Designing a minibinder against a HicB-like antitoxin

The target was a HicB-like antitoxin domain-containing protein from Candidatus Berkelbacteria, possibly just one domain of it: MKKHYKYIIFIKPDLPEGYYVTVPALPGCFSSGKTVEEAIENAKEAIDLHLEVLEEQHQPIVEDSGSLIYGVEFQRPVGKR

The starting minibinder had 68 residues: RNIRNVVNEAAYAEGPVQELLLKKLLEEFSSEEIERALEETEDVAVKVVGEEEVEEGIEKVREEMRRR

A model of the two together, with the target as the first chain:
């Protein structure tokens, strides 16, 4: 029997080339890549490694505790007017 | 295994995951491979955990390499 885990990741530009990814629930778990797709795939590998070790060590697997990702947009006056 | 993922956990994580992956890092990779991985991951690590934590983590790994 398998349990499915989901983790929120943050994908951030790493200028001038590429991206890095953080996994807030798993602080030692982060990655990078030259494309978004590569950075995500590398993040999945990092997460898989972390979970594999927790299982080998019989440790509780940390999950996101109902966290939400939310974007808020603002419009502010600029000096054009 | 991706050496960069192992290095990130060994240098910058905590607890049993850090302990096991530090041991595996030192068993499976040469000092040259580990130093290269530390260099390759340092920039991103600074952004994720901060300069102080990176300095401490790198020194921890280097100290263990000197002991093996």
């Amino acid at each position: 029997m398998k349990k499915h885990y989901k983790y929120i990741i943050f994908i951030k530009p790493d200028l001038p080339e590429g991206y890095y990814v953080t996994v807030p629930a798993l602080p030692g778990c982060f990655s990078s890549g030259k494309t978004v797709e590569e950075a995500i795939e590398n993040a999945k590998e990092a997460i898989d490694l972390h979970l594999e070790v927790l299982e080998e060590q019989h440790q509780p697997i940390v999950e996101d505790s109902g966290s939400l990702i939310y974007g808020v947009e603002f419009q502010r006056p600029v000096g054009k007017r | 295994r991706n050496i960069r993922n192992v290095v990130n956990e060994a240098a910058y994580a905590e607890g049993p995951v850090q302990e096991l992956l530090l041991k595996k890092l030192l068993e499976e990779f040469s000092s040259e491979e580990i130093e290269r991985a530390l260099e390759e991951t340092e920039d991103v690590a600074v952004k994720v955990v901060g300069e102080e934590e990176v300095e401490e983590g790198i020194e921890k790994v280097r100290e263990e390499m000197r002991r093996r």

The site had two faces. On the helical face, the binder's first two helices met target Ala46, Leu49, His50, Val53 and Leu54, a largely nonpolar patch bordered by glutamates. On the strand face, the third helix covered target Tyr20, Thr22 and Phe30, with the first helix also reaching Phe30. Every verdict on binding, like every structure, came from computation rather than measurement. Each design was made from, and compared with, the best one so far, called the parent sequence.

1. Arg1Lys, Tyr12Gln and Leu21Ala together were expected to reduce affinity, and the parent sequence was retained. Binder Arg1 had touched target Leu49 and formed a salt bridge with Glu52, while binder Leu21, in helix 2, had rested on target Leu49 and Val53. Neither replacement held a steady contact. Gln12, in helix 1, still met target Phe30. Lost coverage of the helical face was a plausible cost, though no mutation could be blamed individually.

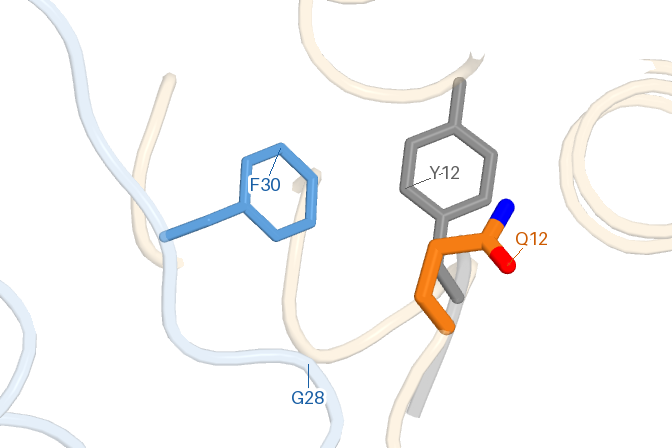
Tyr12Gln beside target Gly28 and Phe30, with the old side chain gray, the new one orange and target residues blue. These views use one predicted model apiece and draw its polar contacts as dashes; a bond that most other predictions lack is treated as absent in the text.

2. With Asn5Asp and Leu20Glu, the modelled interface improved, and both mutations were carried forward. In helix 2, Glu20 kept the leucine's contact with target Val53 and added a hydrogen bond to Gln57. In helix 1, Asp5 stayed against target Ala46. The new acids lay near target Glu56 and Glu45, respectively, so the gain came despite like charges. The hydrogen bond may have helped, but the two effects were not separated.

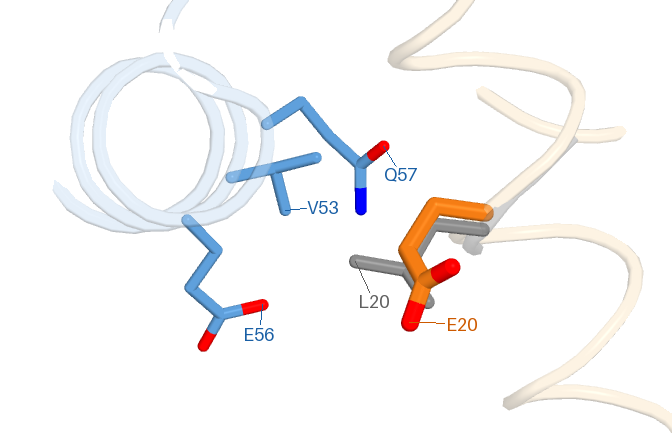
Leu20Glu with target Val53, Glu56 and Gln57.

3. Asp5Arg made the modelled interface deteriorate sharply and was discarded. The arginine turned a like-charge pairing with target Glu45 into a salt bridge, but left target Ala46. Elsewhere, binder Glu20 lost its hydrogen bond to target Gln57, while binder Pro16 gained a backbone bond to that residue and left target Gln59. The long side chain may have disturbed the fit by more than charge pairing could repay.

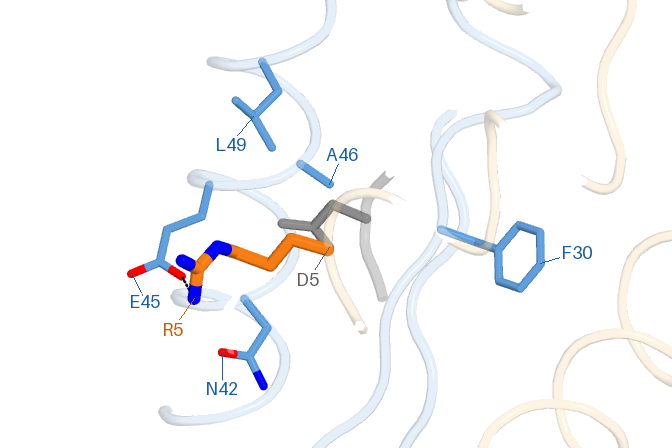
Asp5Arg among target Phe30, Asn42, Glu45, Ala46 and Leu49.

4. Val48Gln, in helix 3, was expected to reduce affinity greatly, so valine stayed. It had nestled among target Tyr20, Thr22 and Phe30, whereas the mutant could not be placed reliably on the target. A longer, polar amide probably suited this aromatic patch less well than a compact hydrocarbon.

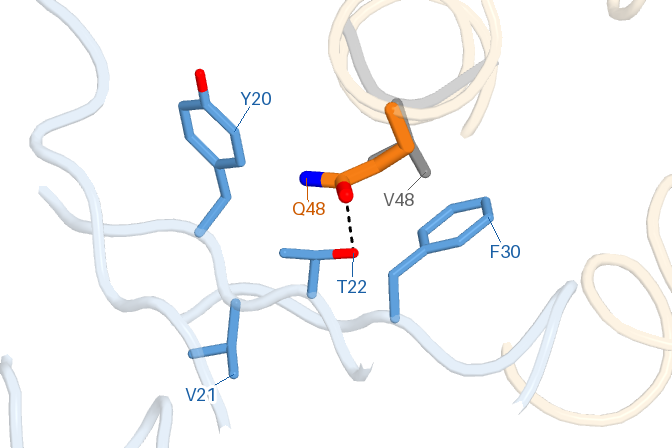
Val48Gln with target Tyr20, Val21, Thr22 and Phe30.

5. Tyr12Phe left predicted affinity essentially unchanged and was not adopted. Either ring lay against target Phe30, which suggested that the tyrosine hydroxyl contributed little. Binder Glu20 also lost its hydrogen bond to target Gln57 without evident cost, casting doubt on that bond's importance in designs 2 and 3.

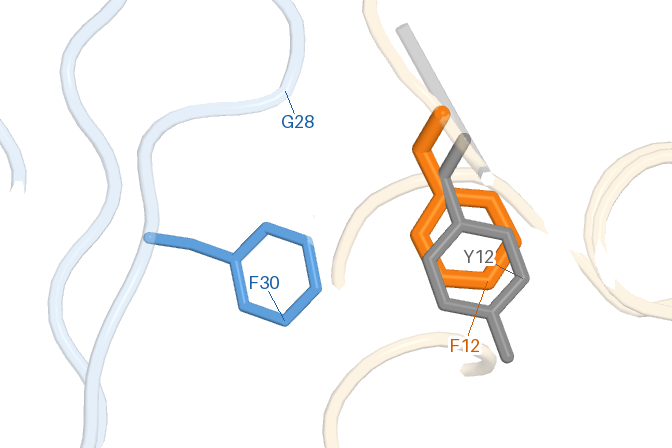
Tyr12Phe beside target Gly28 and Phe30.

6. When Val6Ala, Glu9Asp and Val44Ile were combined, the modelled interface deteriorated severely, and none was kept. In helix 1, Val6 had grazed target Leu49, and Glu9 had touched target Gly28 and hydrogen-bonded to His50. Val44, in helix 3, had met target Tyr20 and Phe30. Aspartate holds its charge closer to the backbone than glutamate, which may have fitted poorly, but no dependable complex emerged to show the cause.

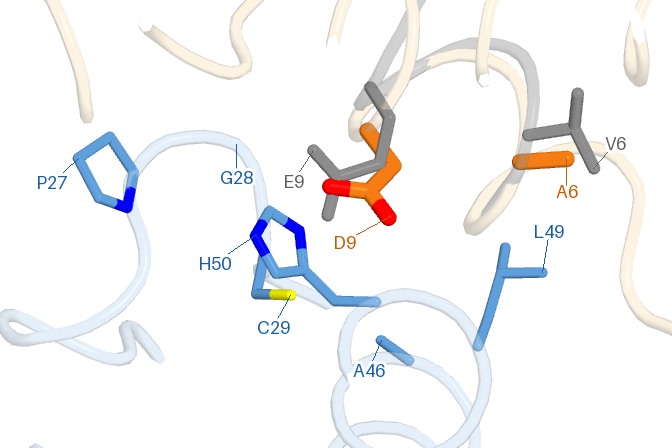
Glu9Asp and Val6Ala near target Gly28, Ala46, Leu49 and His50.

7. Asn8Asp, in helix 1, was expected to reduce affinity steeply and was rejected. The asparagine had leaned on target Phe30 and hydrogen-bonded to its backbone; with aspartate, the binder's position became uncertain. The two side chains are nearly the same shape, but aspartate is charged and normally cannot donate a hydrogen bond. Either difference could have been responsible.

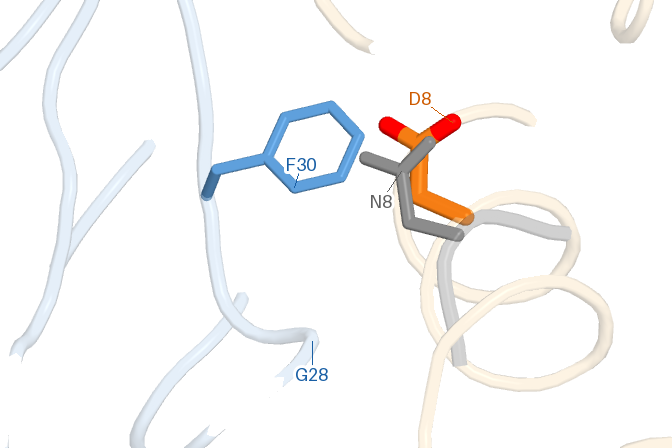
Asn8Asp beside target Gly28 and Phe30.

8. Glu9Asn, Ala45Val and Lys47Tyr caused a large deterioration of the modelled interface, and the parent sequence stood. Binder Glu9 had bonded to target His50. In helix 3, Ala45 had touched target Phe30, and Lys47 had lain along target Tyr20 while pairing with Asp14. Tyrosine could not preserve that salt bridge, and valine may have crowded Phe30, but the predicted arrangement was too uncertain to reveal new contacts.

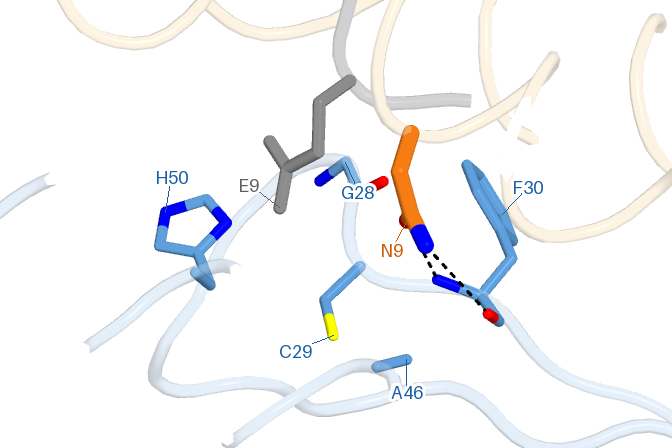
Glu9Asn among target Gly28, Cys29, Phe30, Ala46 and His50.

9. After Asn2Lys, Glu20Gln and Val44Ile, expected affinity was about the same, so the parent sequence continued. Near the binder's N terminus, Asn2 had only brushed target Glu45, whereas Lys2 formed a salt bridge with it and a hydrogen bond to target Asn42. Ile44 added target Asp14 and Ser32 to the valine's contacts, and binder Arg1 paired with target Asp48. However, Gln20 lacked the bond to target Gln57, and binder Lys24 lost a salt bridge to target Glu56. These changes may have cancelled out or mattered little.

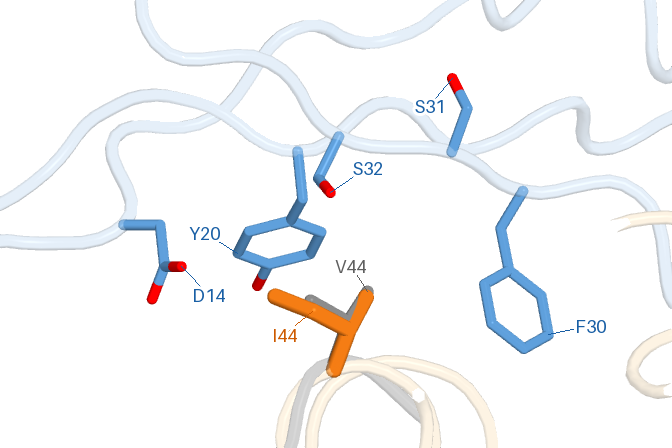
Val44Ile with target Asp14, Tyr20, Phe30, Ser31 and Ser32.

10. Glu9Ala was expected to enhance affinity and entered the parent sequence. The glutamate had pressed against target Gly28 and His50, hydrogen-bonding to the latter, while alanine only skimmed both. Contacts alone did not explain the gain. One possibility was that stripping water from a carboxylate in this confined spot had cost more than its hydrogen bond returned.

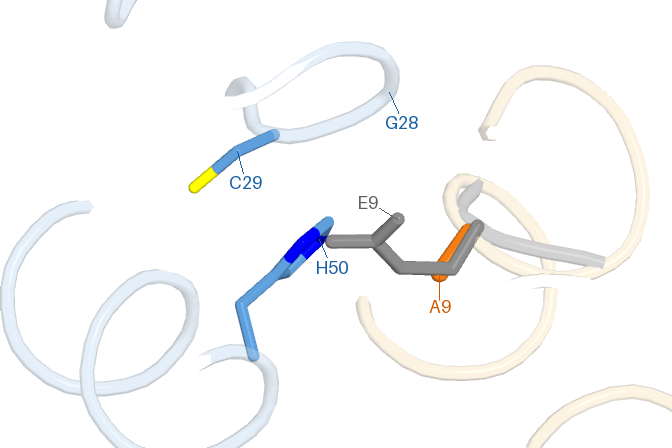
Glu9Ala beside target Gly28, Cys29 and His50.

11. With Asp5Tyr and Glu20Ala, the modelled interface deteriorated, and the pair was dropped. Tyr5 stayed on target Ala46 and added hydrogen bonds to Asn42 and Glu45. Ala20 touched target Gln57 but gave up the glutamate's contact with Val53. Both like-charge pairings disappeared, so the new contacts looked attractive and offered no clear reason for the decline.

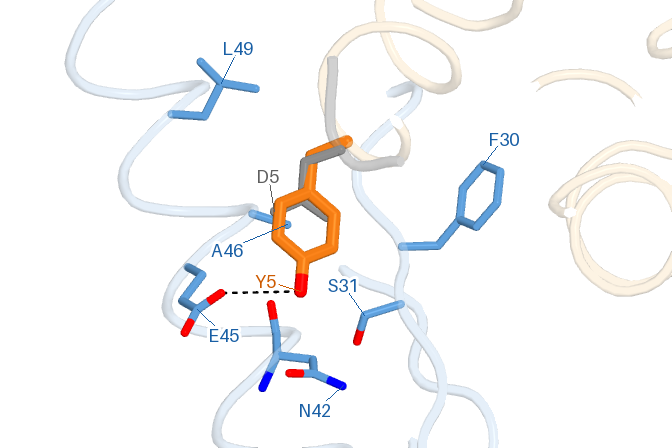
Asp5Tyr among target Phe30, Asn42, Glu45, Ala46 and Leu49.

12. Val17Pro, early in helix 2, was expected to reduce affinity and was not retained. Valine had covered target Val53 and Leu54, whereas proline met Leu54 and Gln59. Small contact gains at binder positions 9, 20 and 24 did not compensate. A second rigid proline directly after binder Pro16 may have altered how the helix began and how it sat on the target.

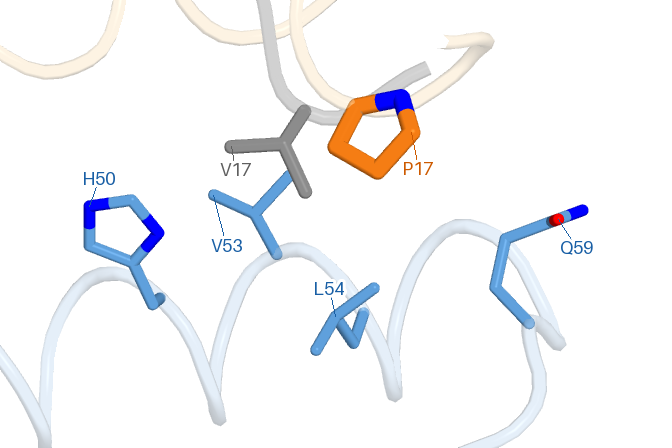
Val17Pro with target His50, Val53, Leu54 and Gln59.

13. Val44Ile on its own made no appreciable difference to predicted affinity, and the parent sequence kept valine. As in design 9, isoleucine preserved the contacts with target Tyr20 and Phe30 and reached Asp14 and Ser32. The strand face apparently had room for an extra carbon without rewarding it, which made this mutation an unlikely sole cause of the decline in design 6.

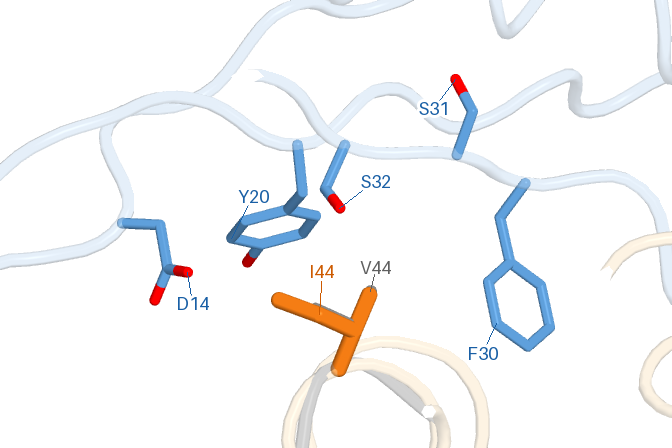
Val44Ile beside target Asp14, Tyr20, Phe30, Ser31 and Ser32.

14. Glu20Leu, Lys24Tyr and Ala45Val were expected to reduce affinity drastically and were set aside. In helix 2, Glu20 had rested on target Val53, and Lys24 had just reached target Glu56; the mutant had no trustworthy placement. Leucine at position 20 had been compatible with a defined complex in the starting design, while Ala45Val had also appeared in design 8. Crowding of target Phe30 by the valine was therefore a reasonable but unproven suspicion.

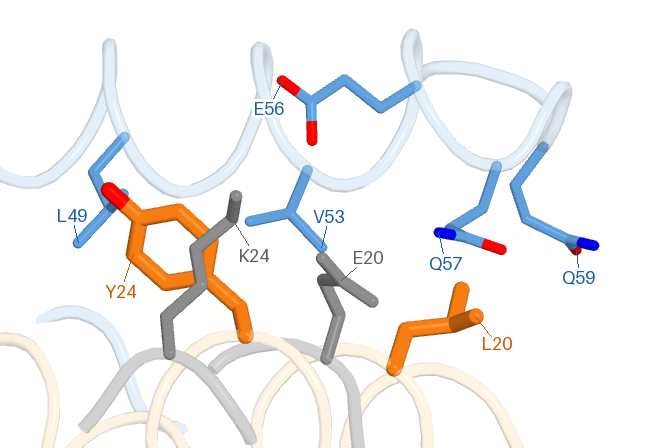
Glu20Leu and Lys24Tyr with target Leu49, Val53, Glu56, Gln57 and Gln59.

15. Glu20Asp, Leu21Phe and Val44Ile improved the modelled interface, and this design became the parent sequence. Phe21 kept the leucine's contacts with target Leu49 and Val53 and extended to His50. The shorter Asp20 left target Val53 and the repulsive Glu56 to lie against Gln57, while Ile44 added target Asp14. Binder Lys24 now lay on target Leu49 and paired with Glu52, although binder Asn8 lost its bond to the target backbone and binder Val17 left target Val53. Since Val44Ile alone had been neutral, the helix 2 mutations were the likelier contributors.

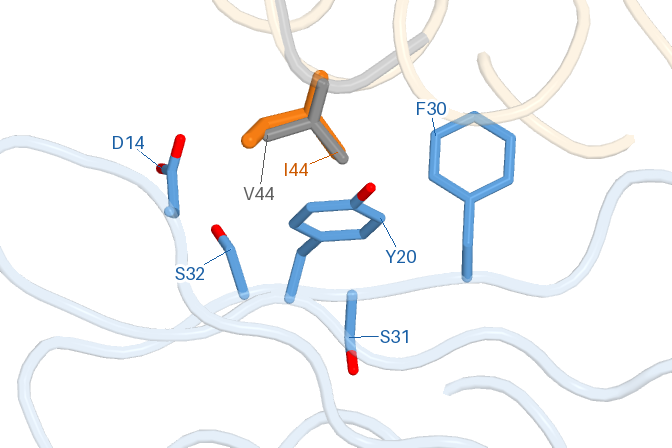
Val44Ile among target Asp14, Tyr20, Phe30, Ser31 and Ser32.

16. Tyr12Gln, this time alone, was expected to reduce affinity substantially, so tyrosine remained. Glutamine still touched target Phe30, so no lost partner accounted for the result. Because phenylalanine had been tolerated in design 5, the likely requirement was a broad aromatic surface against the target's ring, which a flexible amide could not supply.

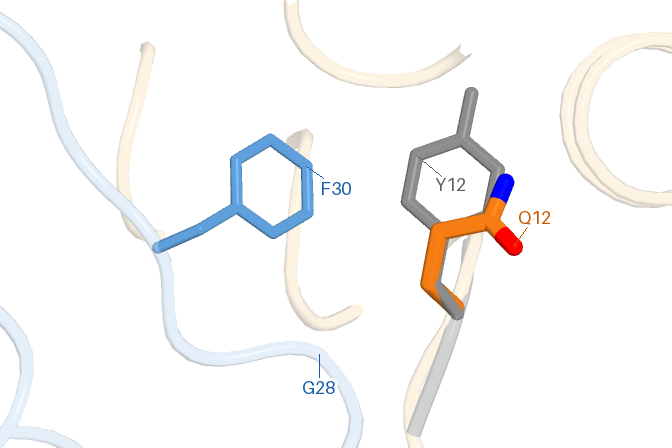
Tyr12Gln with target Gly28 and Phe30.

17. Under Ala9Asn, Asp20Asn and Ala45Gln, the modelled interface deteriorated greatly, and all three were discarded. The original residues had touched target His50, Gln57 and Phe30, respectively; no credible complex was obtained for their replacements. Larger polar groups may have fitted badly where the alanines had sat, echoing design 8, although the loss of charge at position 20 could also have contributed.

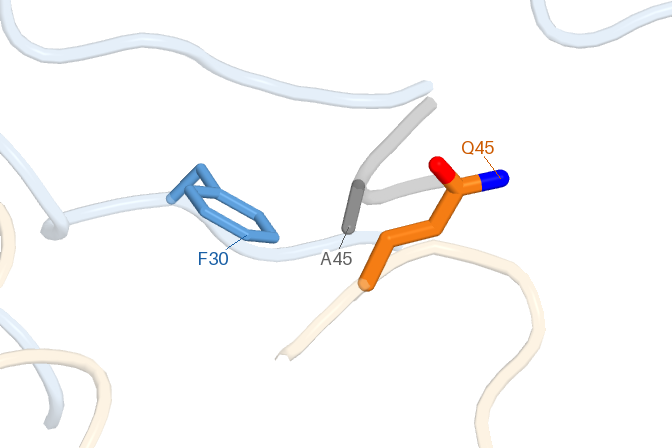
Ala45Gln, superimposed on the parent sequence's pose, beside target Phe30.

18. Asp5Gln, Val17Ala and Phe21Ile were expected to reduce affinity by a wide margin, leaving the parent sequence in place. Gln5 kept target Ala46 and bonded to the backbone of Asn42, and Ala17 touched target Val53 as well as Leu54. Ile21 retained target Leu49 and Val53 but lost His50. Binder Arg1 also lost a salt bridge to target Asp48, and binder Lys24 left target Leu49. Smaller nonpolar side chains may have covered the helical face less well, despite new hydrogen bonds to target Gln57, but losing Asp5 was another possible cause.

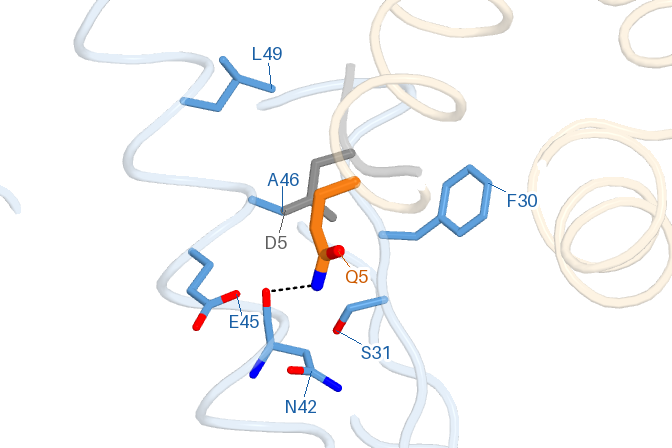
Asp5Gln among target Phe30, Asn42, Glu45, Ala46 and Leu49.

Design 15 was the best overall, with a confidently modelled interface that was greatly improved over the start. It carried Asn5Asp, Glu9Ala, Leu20Asp, Leu21Phe and Val44Ile.

Its sequence was: RNIRDVVNAAAYAEGPVQEDFLKKLLEEFSSEEIERALEETEDIAVKVVGEEEVEEGIEKVREEMRRR

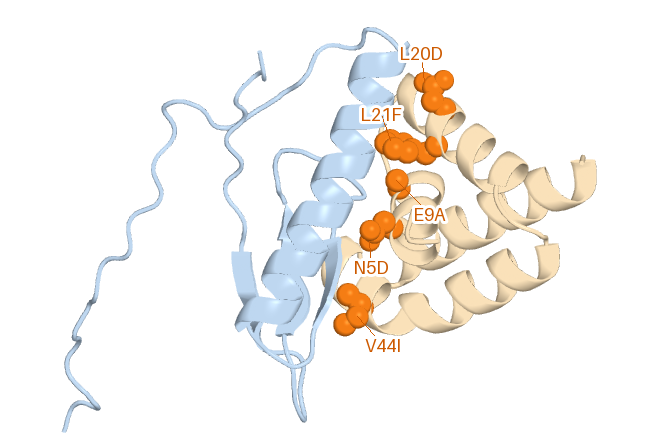
The final complex, with the target pale blue, the binder pale orange and side chains that differ from the start shown as orange spheres.

On the strand face, the predictions favored a close, mostly nonpolar fit around target Phe30 and Tyr20. Single mutations supported an aromatic ring at binder position 12, asparagine over aspartate at 8, and valine over glutamine at 48. Position 44 accepted valine or isoleucine. Alanine at 45 and a lysine at 47, paired with target Asp14, also appeared worth keeping, though they were only changed alongside other residues.

On the helical face, the predictions favored alanine at binder position 9 and valine over proline at 17. Less directly, they favored phenylalanine at 21, spanning target Leu49, His50 and Val53, and aspartates at 5 and 20, with binder Arg1 and Lys24 meeting the target's acidic rim. They weighed against polar replacements for the nonpolar contacts around target Phe30 and against longer side chains at binder position 5, even when those added a salt bridge or hydrogen bonds.